# Mutating a nanobody against a group II intron maturase-specific domain

The target is a group II intron maturase-specific domain-containing protein from Bacteroidota.

Target sequence: MSKIAELLKLKLRGWINYYSKFRMSEMRKLFKVLHLRLTKWIRNKYRRFRKKPWYVGYKYLQQLSRDFPNLFEHWQYEGFRP

Starting nanobody, numbered sequentially along the chain: EVQLVESGGGLVQAGGSLRLSCAASGSVSSEDRMGWYRQAPGKQRVVVASILGDGTLLYSNSVKGRFTISRDNAKNTVYLQMNSLKPEDTAVYYCWLLDENANNYWGQGTQVTVSS

Folding the sequences together gives this model.
């Protein structure tokens, strides 16, 4: 998880700075898609999650974002969290 | 069903160190997310550190560099090594586990008091 966040750090910062001036609704859509992909990654990473309802993996991601809002660059903005 | 038992709290001088332990029993897995939260008097319970199922270590900014979380999967025990303790670290420290169904389990808490 943290390695993915590091790889994306500068890209996420750039996207926020570039799009926040003009395209907030598109930015929210982008992060929604990113969070769905992160949820899929969590479910594949931990095999026992693959047989659980999808929302269990999403709740895991939500709790991480609440506890560690600096793990991903965009989580510092409450409206961009999952 | 999961049961968590904390130990290792106490009174310590500022600059000192303590090591907290949390033994987990019951239906536990090495992939469960575990961690430590703390609650100072009159404040909300907040995260201190967490260890994810893949071994990733996460810390709150207030303890990063001073505290170290670790886990012994053979003993189902998580540890919190607390170094360079400050009076603001004074709190009840709770062990926490999140299972595969997103159920939360909490320990009873252990008091840590840091005197200046």
């Amino acid at each position: 998880m943290s390695k993915i966040a590091e790889l994306l750090k500068l890209k996420l910062r750039g996207w926020i700075n570039y799009y926040s001036k003009f395209r907030m609704s598109e930015m929210r859509k982008l992060f929604k898609v990113l969070h769905l992909r992160l949820t899929k990654w969590i479910r594949n990473k931990y095999r026992r999650f693959r047989k659980k309802p999808w929302y269990v993996g999403y709740k895991y991601l939500q709790q991480l974002s609440r506890d560690f809002p600096n793990l991903f660059e965009h989580w510092q903005y409450e409206g961009f969290r999952p | 069903e999961v049961q968590l038992v904390e130990s290792g709290g106490g009174l310590v001088q500022a600059g000192g160190s303590l090591r907290l332990s949390c033994a987990a029993s019951g239906s536990v897995s090495s992939e469960d997310r575990m961690g430590w939260y703390r609650q100072a008097p009159g404040k909300q319970r907040v995260v201190v550190a967490s260890i994810l199922g893949d071994g990733t270590l996460l810390y709150s900014n207030s303890v990063k560099g001073r505290f170290t979380i670790s886990r012994d999967n053979a003993k189902n025990t998580v540890y919190l090594q607390m170094n360079s303790l400050k009076p603001e670290d004074t709190a009840v420290y709770y062990c926490w586990l999140l299972d595969e169904n997103a159920n939360n389990y909490w320990g009873q808490g252990t008091q840590v008091t840091v005197s200046s």

All structures and binding effects described here come from computation, not from experiment.

## Design 1: lysine in place of Glu100

Glu100, in the nanobody's CDR3, rests against the target's Arg48 and Lys52. With lysine here, predicted affinity is lower than for the starting nanobody, which remains the reference, the best design so far. The mutant has no reliably modelled binding mode. A likely reason is that it brings a positive charge up against basic target side chains.

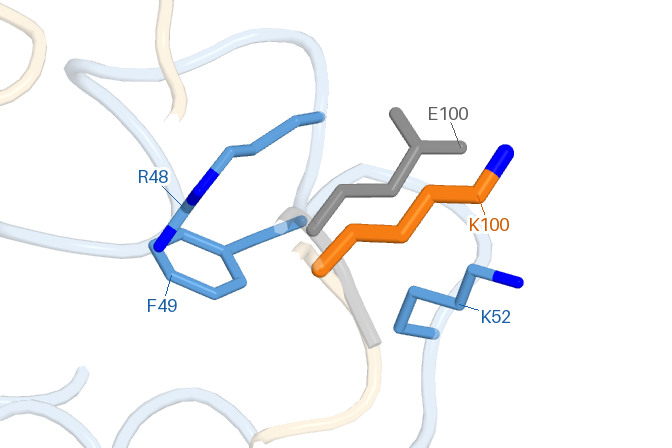
Lysine (orange) in place of Glu100 (gray), with target residues Arg48, Phe49 and Lys52 in blue. Dashes in these pictures mark polar contacts in a single prediction; some don't hold up in repeat predictions, and the text doesn't count them.

## Design 2: serine in place of Leu52, Thr56 and Asp99

In CDR2, Leu52 lies against the target's Leu64, while Thr56 only grazes target Met1 and Ser2. Asp99 in CDR3 brushes the target's Arg48. The triple mutant underperforms in silico and is set aside. Its placement on the target is uncertain. Losing leucine's hydrophobic contact could matter, but the three mutations cannot be judged separately.

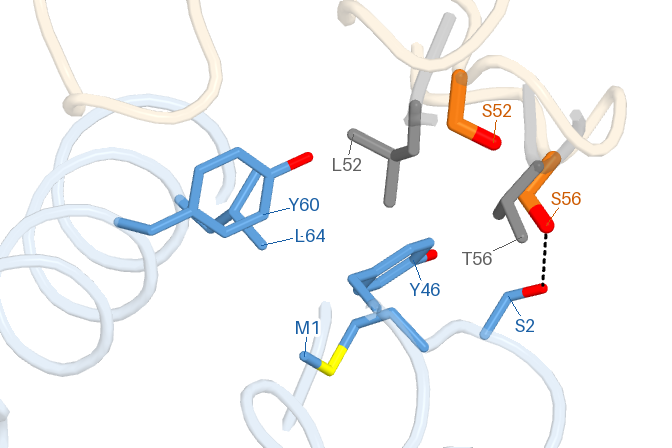
Serine in place of Leu52 and Thr56, with target Met1, Ser2, Tyr46, Tyr60 and Leu64.

## Design 3: glutamate in place of Asp32, threonine in place of Gly53, alanine in place of Asn101

Asp32 in CDR1 forms a salt bridge with the target's Arg48. Gly53 in CDR2 sits at the fringe of target Tyr46 and Tyr60, and Asn101 in CDR3 hydrogen-bonds to target Lys52. This combination is predicted to bind worse, so the reference stands. No dependable complex emerges. Alanine cannot make a side-chain hydrogen bond, threonine adds bulk and glutamate shifts a charge outward, and any of these might contribute.

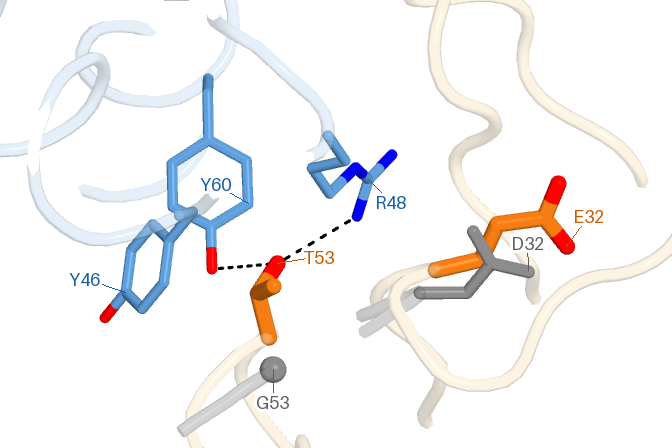
Threonine in place of Gly53 and glutamate in place of Asp32, with target Tyr46, Arg48 and Tyr60.

## Design 4: phenylalanine in place of Arg33

Arg33 in CDR1 leans on the target's Tyr60 and makes a salt bridge with its Asp67. The modelled interface improves with phenylalanine, and this design becomes the reference.

The new ring nestles among target Tyr46, Phe49 and Tyr60. Around it, the nanobody's Tyr37 gains a hydrogen bond to target Gln63, its Asp54 gains a salt bridge to target Lys45, and its Leu52 moves from target Leu64 to Tyr46. Nanobody Ser50 and Leu58 lose contact with target Phe68 and Leu71, respectively. Filling an aromatic patch appears to be worth more than the old ion pair.

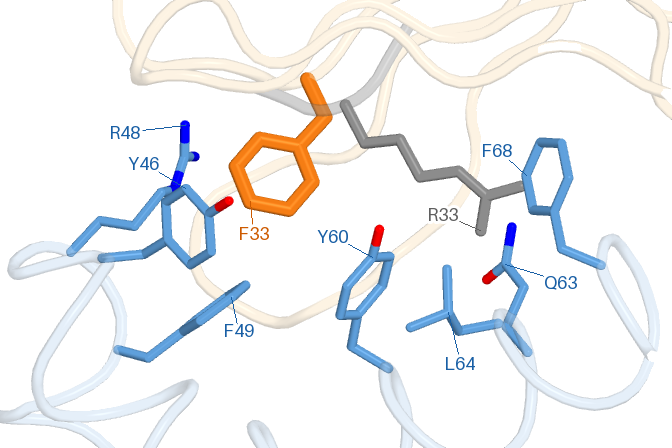
Phenylalanine in place of Arg33, with target Tyr46, Arg48, Phe49, Tyr60, Gln63, Leu64 and Phe68.

## Design 5: glutamine in place of Asp32, asparagine in place of Asp99, serine in place of Ala102

In the reference, Asp32 packs and pairs its charge with the target's Arg48, to which Asp99 makes a backbone hydrogen bond. Ala102 in CDR3 contacts target Lys59, also with a backbone hydrogen bond. Together the mutations are predicted to stabilize the complex, and all three are carried forward.

Gln32 hardly reaches Arg48, while Asn99 keeps the backbone bond. Ser102 lies against target Val56 and Lys59 and hydrogen-bonds to the Val56 backbone. Arg48 now also touches nanobody Phe33, and trades a bond with the nanobody's Glu31 backbone for one with its Leu98 backbone. This rearrangement may help, though no single mutation can be credited.

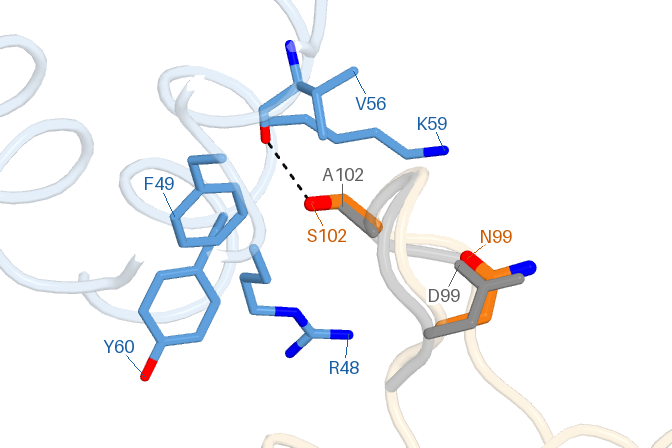
Serine in place of Ala102 and asparagine in place of Asp99, with target Arg48, Phe49, Val56, Lys59 and Tyr60.

## Design 6: leucine in place of Trp96

Trp96, at the base of CDR3, now makes only glancing contact with the target's Gln63. Predicted affinity is much lower with leucine, and the mutation is dropped. The nanobody has no well-defined position on the target. So slight a contact does not explain the loss; perhaps the large ring supports the nanobody's own binding surface.

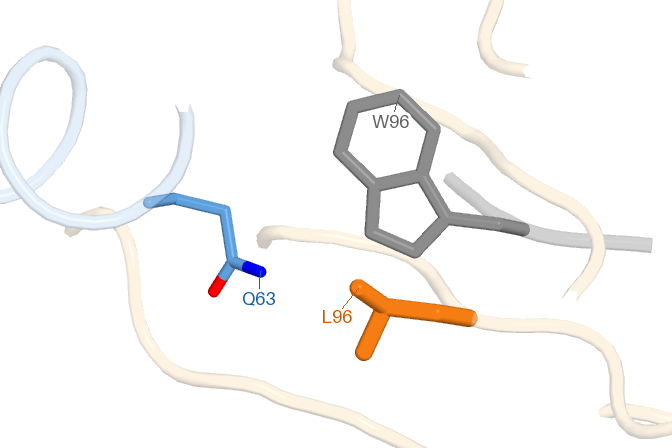
Leucine in place of Trp96, with target Gln63.

## Design 7: tyrosine in place of Trp96

Tyrosine puts a smaller aromatic ring at the same CDR3 position on the edge of target Gln63. This design is predicted to bind far worse, so tryptophan stays. Again the complex cannot be modelled with confidence. Taken with leucine, this suggests that the size or shape of tryptophan matters, beyond being hydrophobic or aromatic.

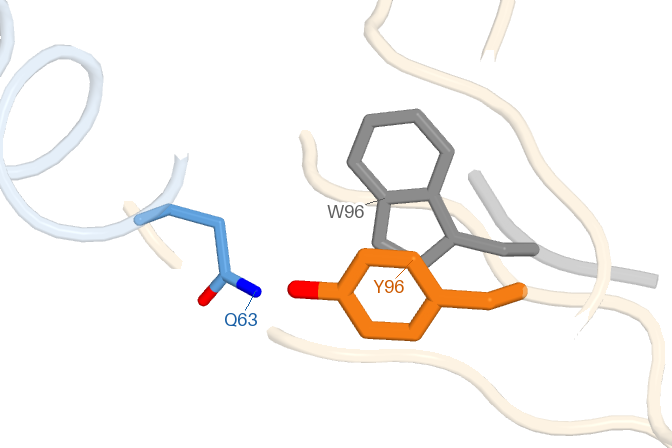
Tyrosine in place of Trp96, with target Gln63.

## Design 8: arginine in place of Phe33

Phe33 is surrounded by the target's Tyr46, Arg48, Phe49 and Tyr60. When the original arginine returns, the modelled interface deteriorates sharply, and phenylalanine is retained.

Arginine recovers the salt bridge with target Asp67 but, of the ring's partners, keeps only Tyr60. Some packing appears elsewhere, yet nanobody Glu31 loses a salt bridge to target Arg47, Tyr37 its hydrogen bond to target Gln63, and Leu52 its contact with target Tyr46. The ring probably helps position its neighbours as well as filling the patch.

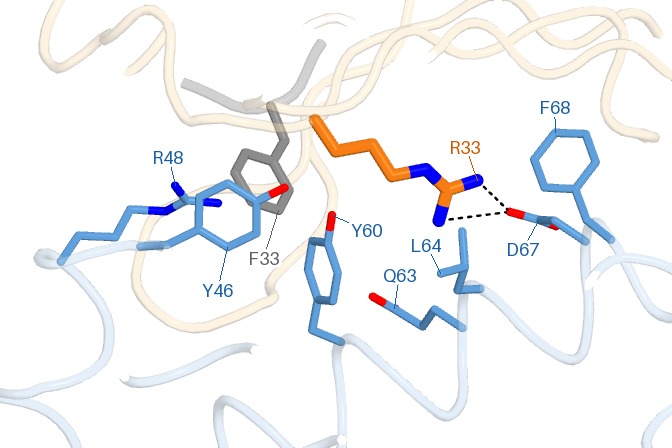
Arginine in place of Phe33, with target Tyr46, Arg48, Tyr60, Gln63, Leu64, Asp67 and Phe68.

## Design 9: arginine in place of Glu100

Glu100 in CDR3 currently sits against the target's Lys52. Arginine is predicted to destabilize the complex severely and is not kept. As with lysine, no trustworthy binding mode is found. Both results fit repulsion from this basic part of the target.

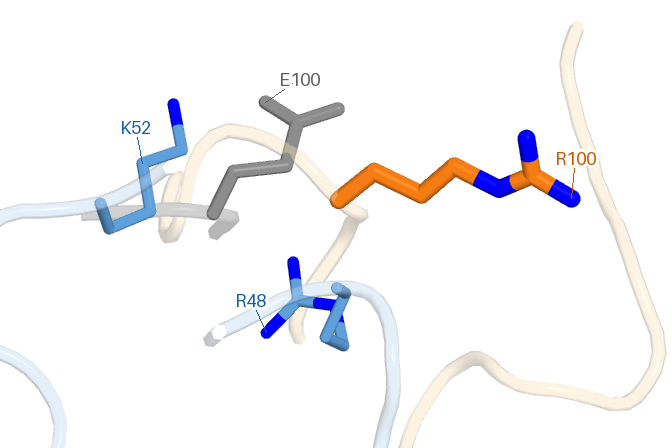
Arginine in place of Glu100, with target Arg48 and Lys52.

## Design 10: tryptophan in place of Leu98

Leu98 in CDR3 rests its side chain on the target's Tyr60 and hydrogen-bonds through its backbone to target Arg48. The tryptophan mutant underperforms by a wide margin in silico, leaving the reference unchanged. Its contacts cannot be assigned reliably, but the rigid double ring may be too large for the space.

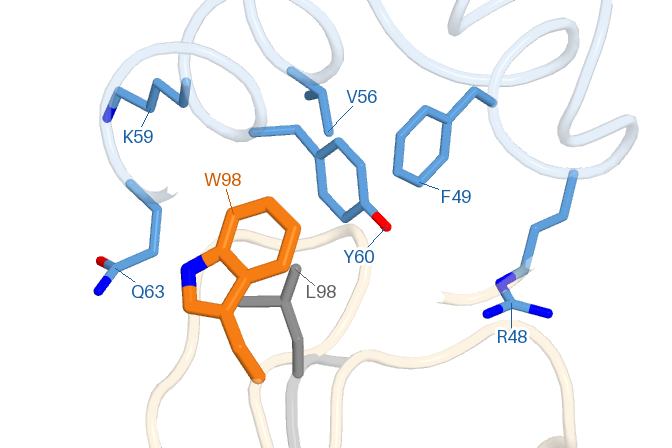
Tryptophan in place of Leu98, with target Arg48, Phe49, Val56, Lys59, Tyr60 and Gln63.

## Design 11: glutamine in place of Leu98

Glutamine offers a polar side chain of similar size where leucine meets the target's Tyr60 and Arg48. Predicted affinity is higher, making this the new reference.

Gln98 lies along Arg48 and hydrogen-bonds to both it and target Gln63. Nanobody Thr56 takes over from Asp54 in hydrogen-bonding to target Tyr46, Glu100 regains contact with Arg48, and Ser102 lets go of target Val56. A slim amide that can both donate and accept hydrogen bonds seems to suit this site better than a hydrophobic group.

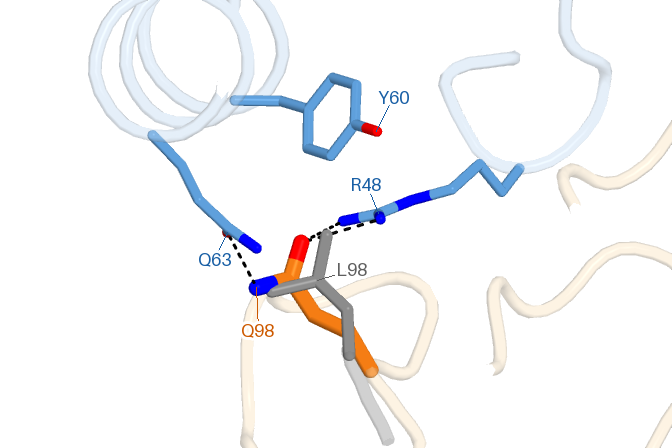
Glutamine in place of Leu98, with target Arg48, Tyr60 and Gln63.

## Design 12: glutamate in place of Gln98

Gln98 links the target's Arg48 and Gln63, and glutamate has nearly the same shape with a negative charge. The mutant is predicted to bind much worse, so glutamine is kept. The model gives no convincing arrangement of the two proteins. Despite the nearby arginine, the site may tolerate a partly buried charge poorly, and glutamate also lacks the amide's hydrogen-bond donor.

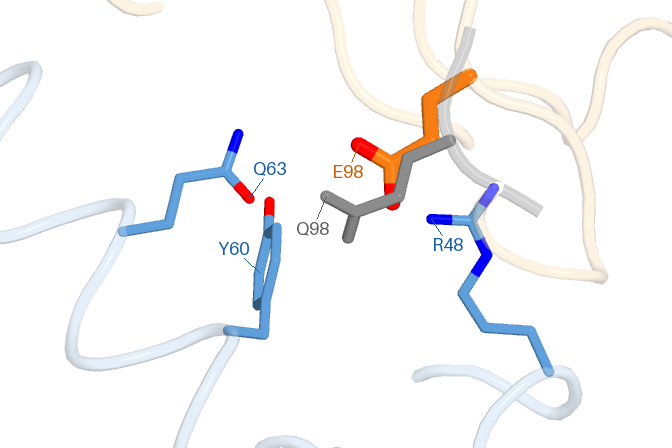
Glutamate in place of Gln98, with target Arg48, Tyr60 and Gln63.

## Design 13: glycine in place of Asn99

Asn99 in CDR3 engages the target's Arg48 through its backbone. With glycine the modelled interface deteriorates greatly, and the mutation is discarded.

Gly99 loses that bond and scarcely meets Arg48. Nanobody Glu31 gains hydrogen bonds to target Arg47 and Arg48, and Ser50 returns to target Phe68. However, Leu52 and Thr56 of CDR2 lose their contacts with target Tyr46, and Asp54 its salt bridge to target Lys45. Glycine's flexibility may loosen CDR3 and let the whole nanobody shift.

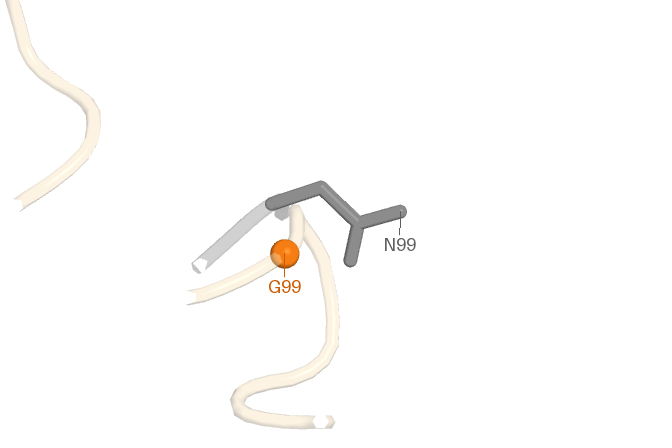
Glycine in place of Asn99, with no target residue near enough to be drawn.

## Design 14: phenylalanine in place of Leu52

The nanobody's Leu52 sits against the target's Tyr46. Phenylalanine gives lower predicted affinity, so leucine remains. The ring keeps the Tyr46 contact and reaches target Tyr60, while nanobody Leu58 regains target Leu71. These added contacts do not account for the decline, although crowding beside the aromatic patch is possible.

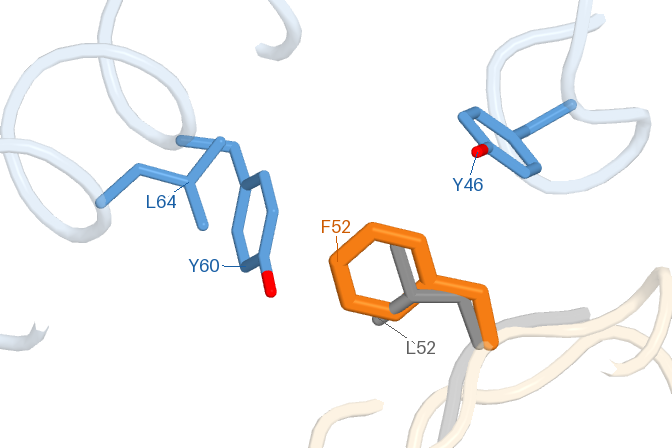
Phenylalanine in place of Leu52, with target Tyr46, Tyr60 and Leu64.

## Design 15: aspartate in place of Asn99

This mutation restores the starting residue where the CDR3 backbone bonds to target Arg48. Predicted affinity is essentially unchanged, and the reference keeps asparagine. Aspartate makes the same backbone bond. Set beside glycine, this suggests that loop shape matters more here than charge, and that the gain in design 5 may owe little to Asn99.

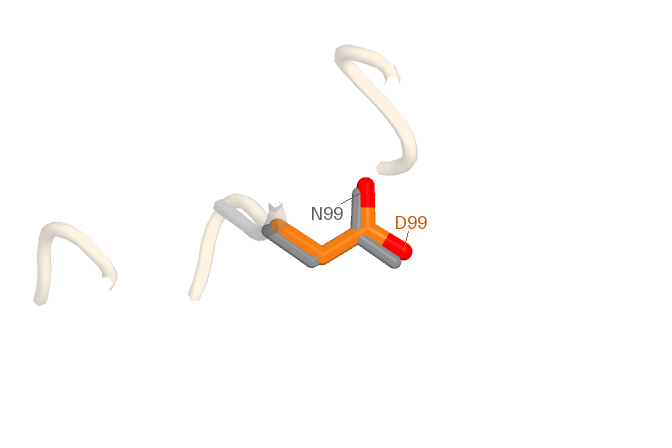
Aspartate in place of Asn99, with no target residue close enough to appear.

## Design 16: leucine in place of Phe33

Phe33 in CDR1 still contacts the target's Tyr46, Arg48, Phe49 and Tyr60. Leucine is predicted to destabilize the complex strongly and is not adopted. No credible binding geometry remains. Since arginine also fares poorly, the patch probably calls for a broad, flat ring, which a smaller hydrophobic side chain cannot supply.

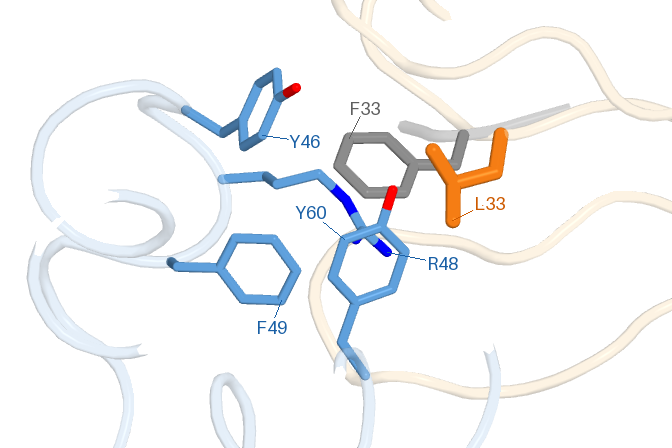
Leucine in place of Phe33, with target Tyr46, Arg48, Phe49 and Tyr60.

## The final design

Design 11 is the best overall, carrying Gln32, Phe33, Gln98, Asn99 and Ser102. It far outperforms the starting nanobody in silico, and its interface is modelled with confidence.

Final sequence: EVQLVESGGGLVQAGGSLRLSCAASGSVSSEQFMGWYRQAPGKQRVVVASILGDGTLLYSNSVKGRFTISRDNAKNTVYLQMNSLKPEDTAVYYCWLQNENSNNYWGQGTQVTVSS

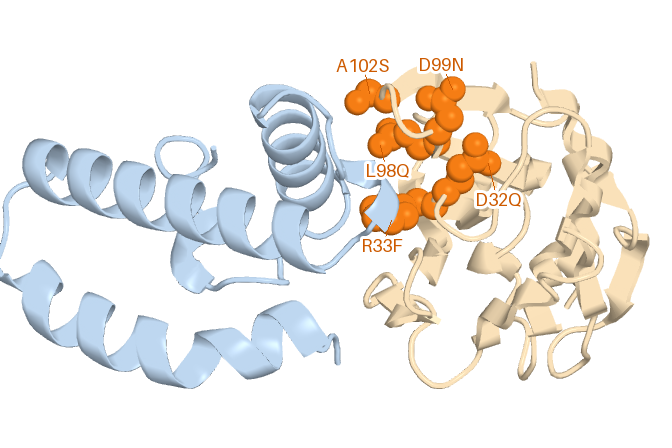
The whole final complex, with the target pale blue, the nanobody pale orange and side chains that differ from the start as orange spheres.

## What this target wants from a binder

The predictions favor an aromatic ring at nanobody position 33, where phenylalanine fits among target Tyr46, Arg48, Phe49 and Tyr60. They favor a neutral amide at 98, bridging target Arg48 and Gln63, and either asparagine or aspartate at 99, whose backbone holds Arg48. Tryptophan is preferred at nanobody position 96, glutamate at 100 and leucine at 52.

Other modelled contacts support this core, though they are not tested individually. Nanobody Asp54, Thr56 and Asn101 make polar contacts with target Lys45, Tyr46 and Lys52, respectively. In the framework, Tyr37 hydrogen-bonds to target Gln63 and Asp67, while Val47, along with CDR2's Leu58, covers target Phe68.

On the nanobody, the predictions argue against arginine or leucine at 33, phenylalanine at 52, smaller side chains at 96, bulk or negative charge at 98, glycine at 99 and positive charge at 100.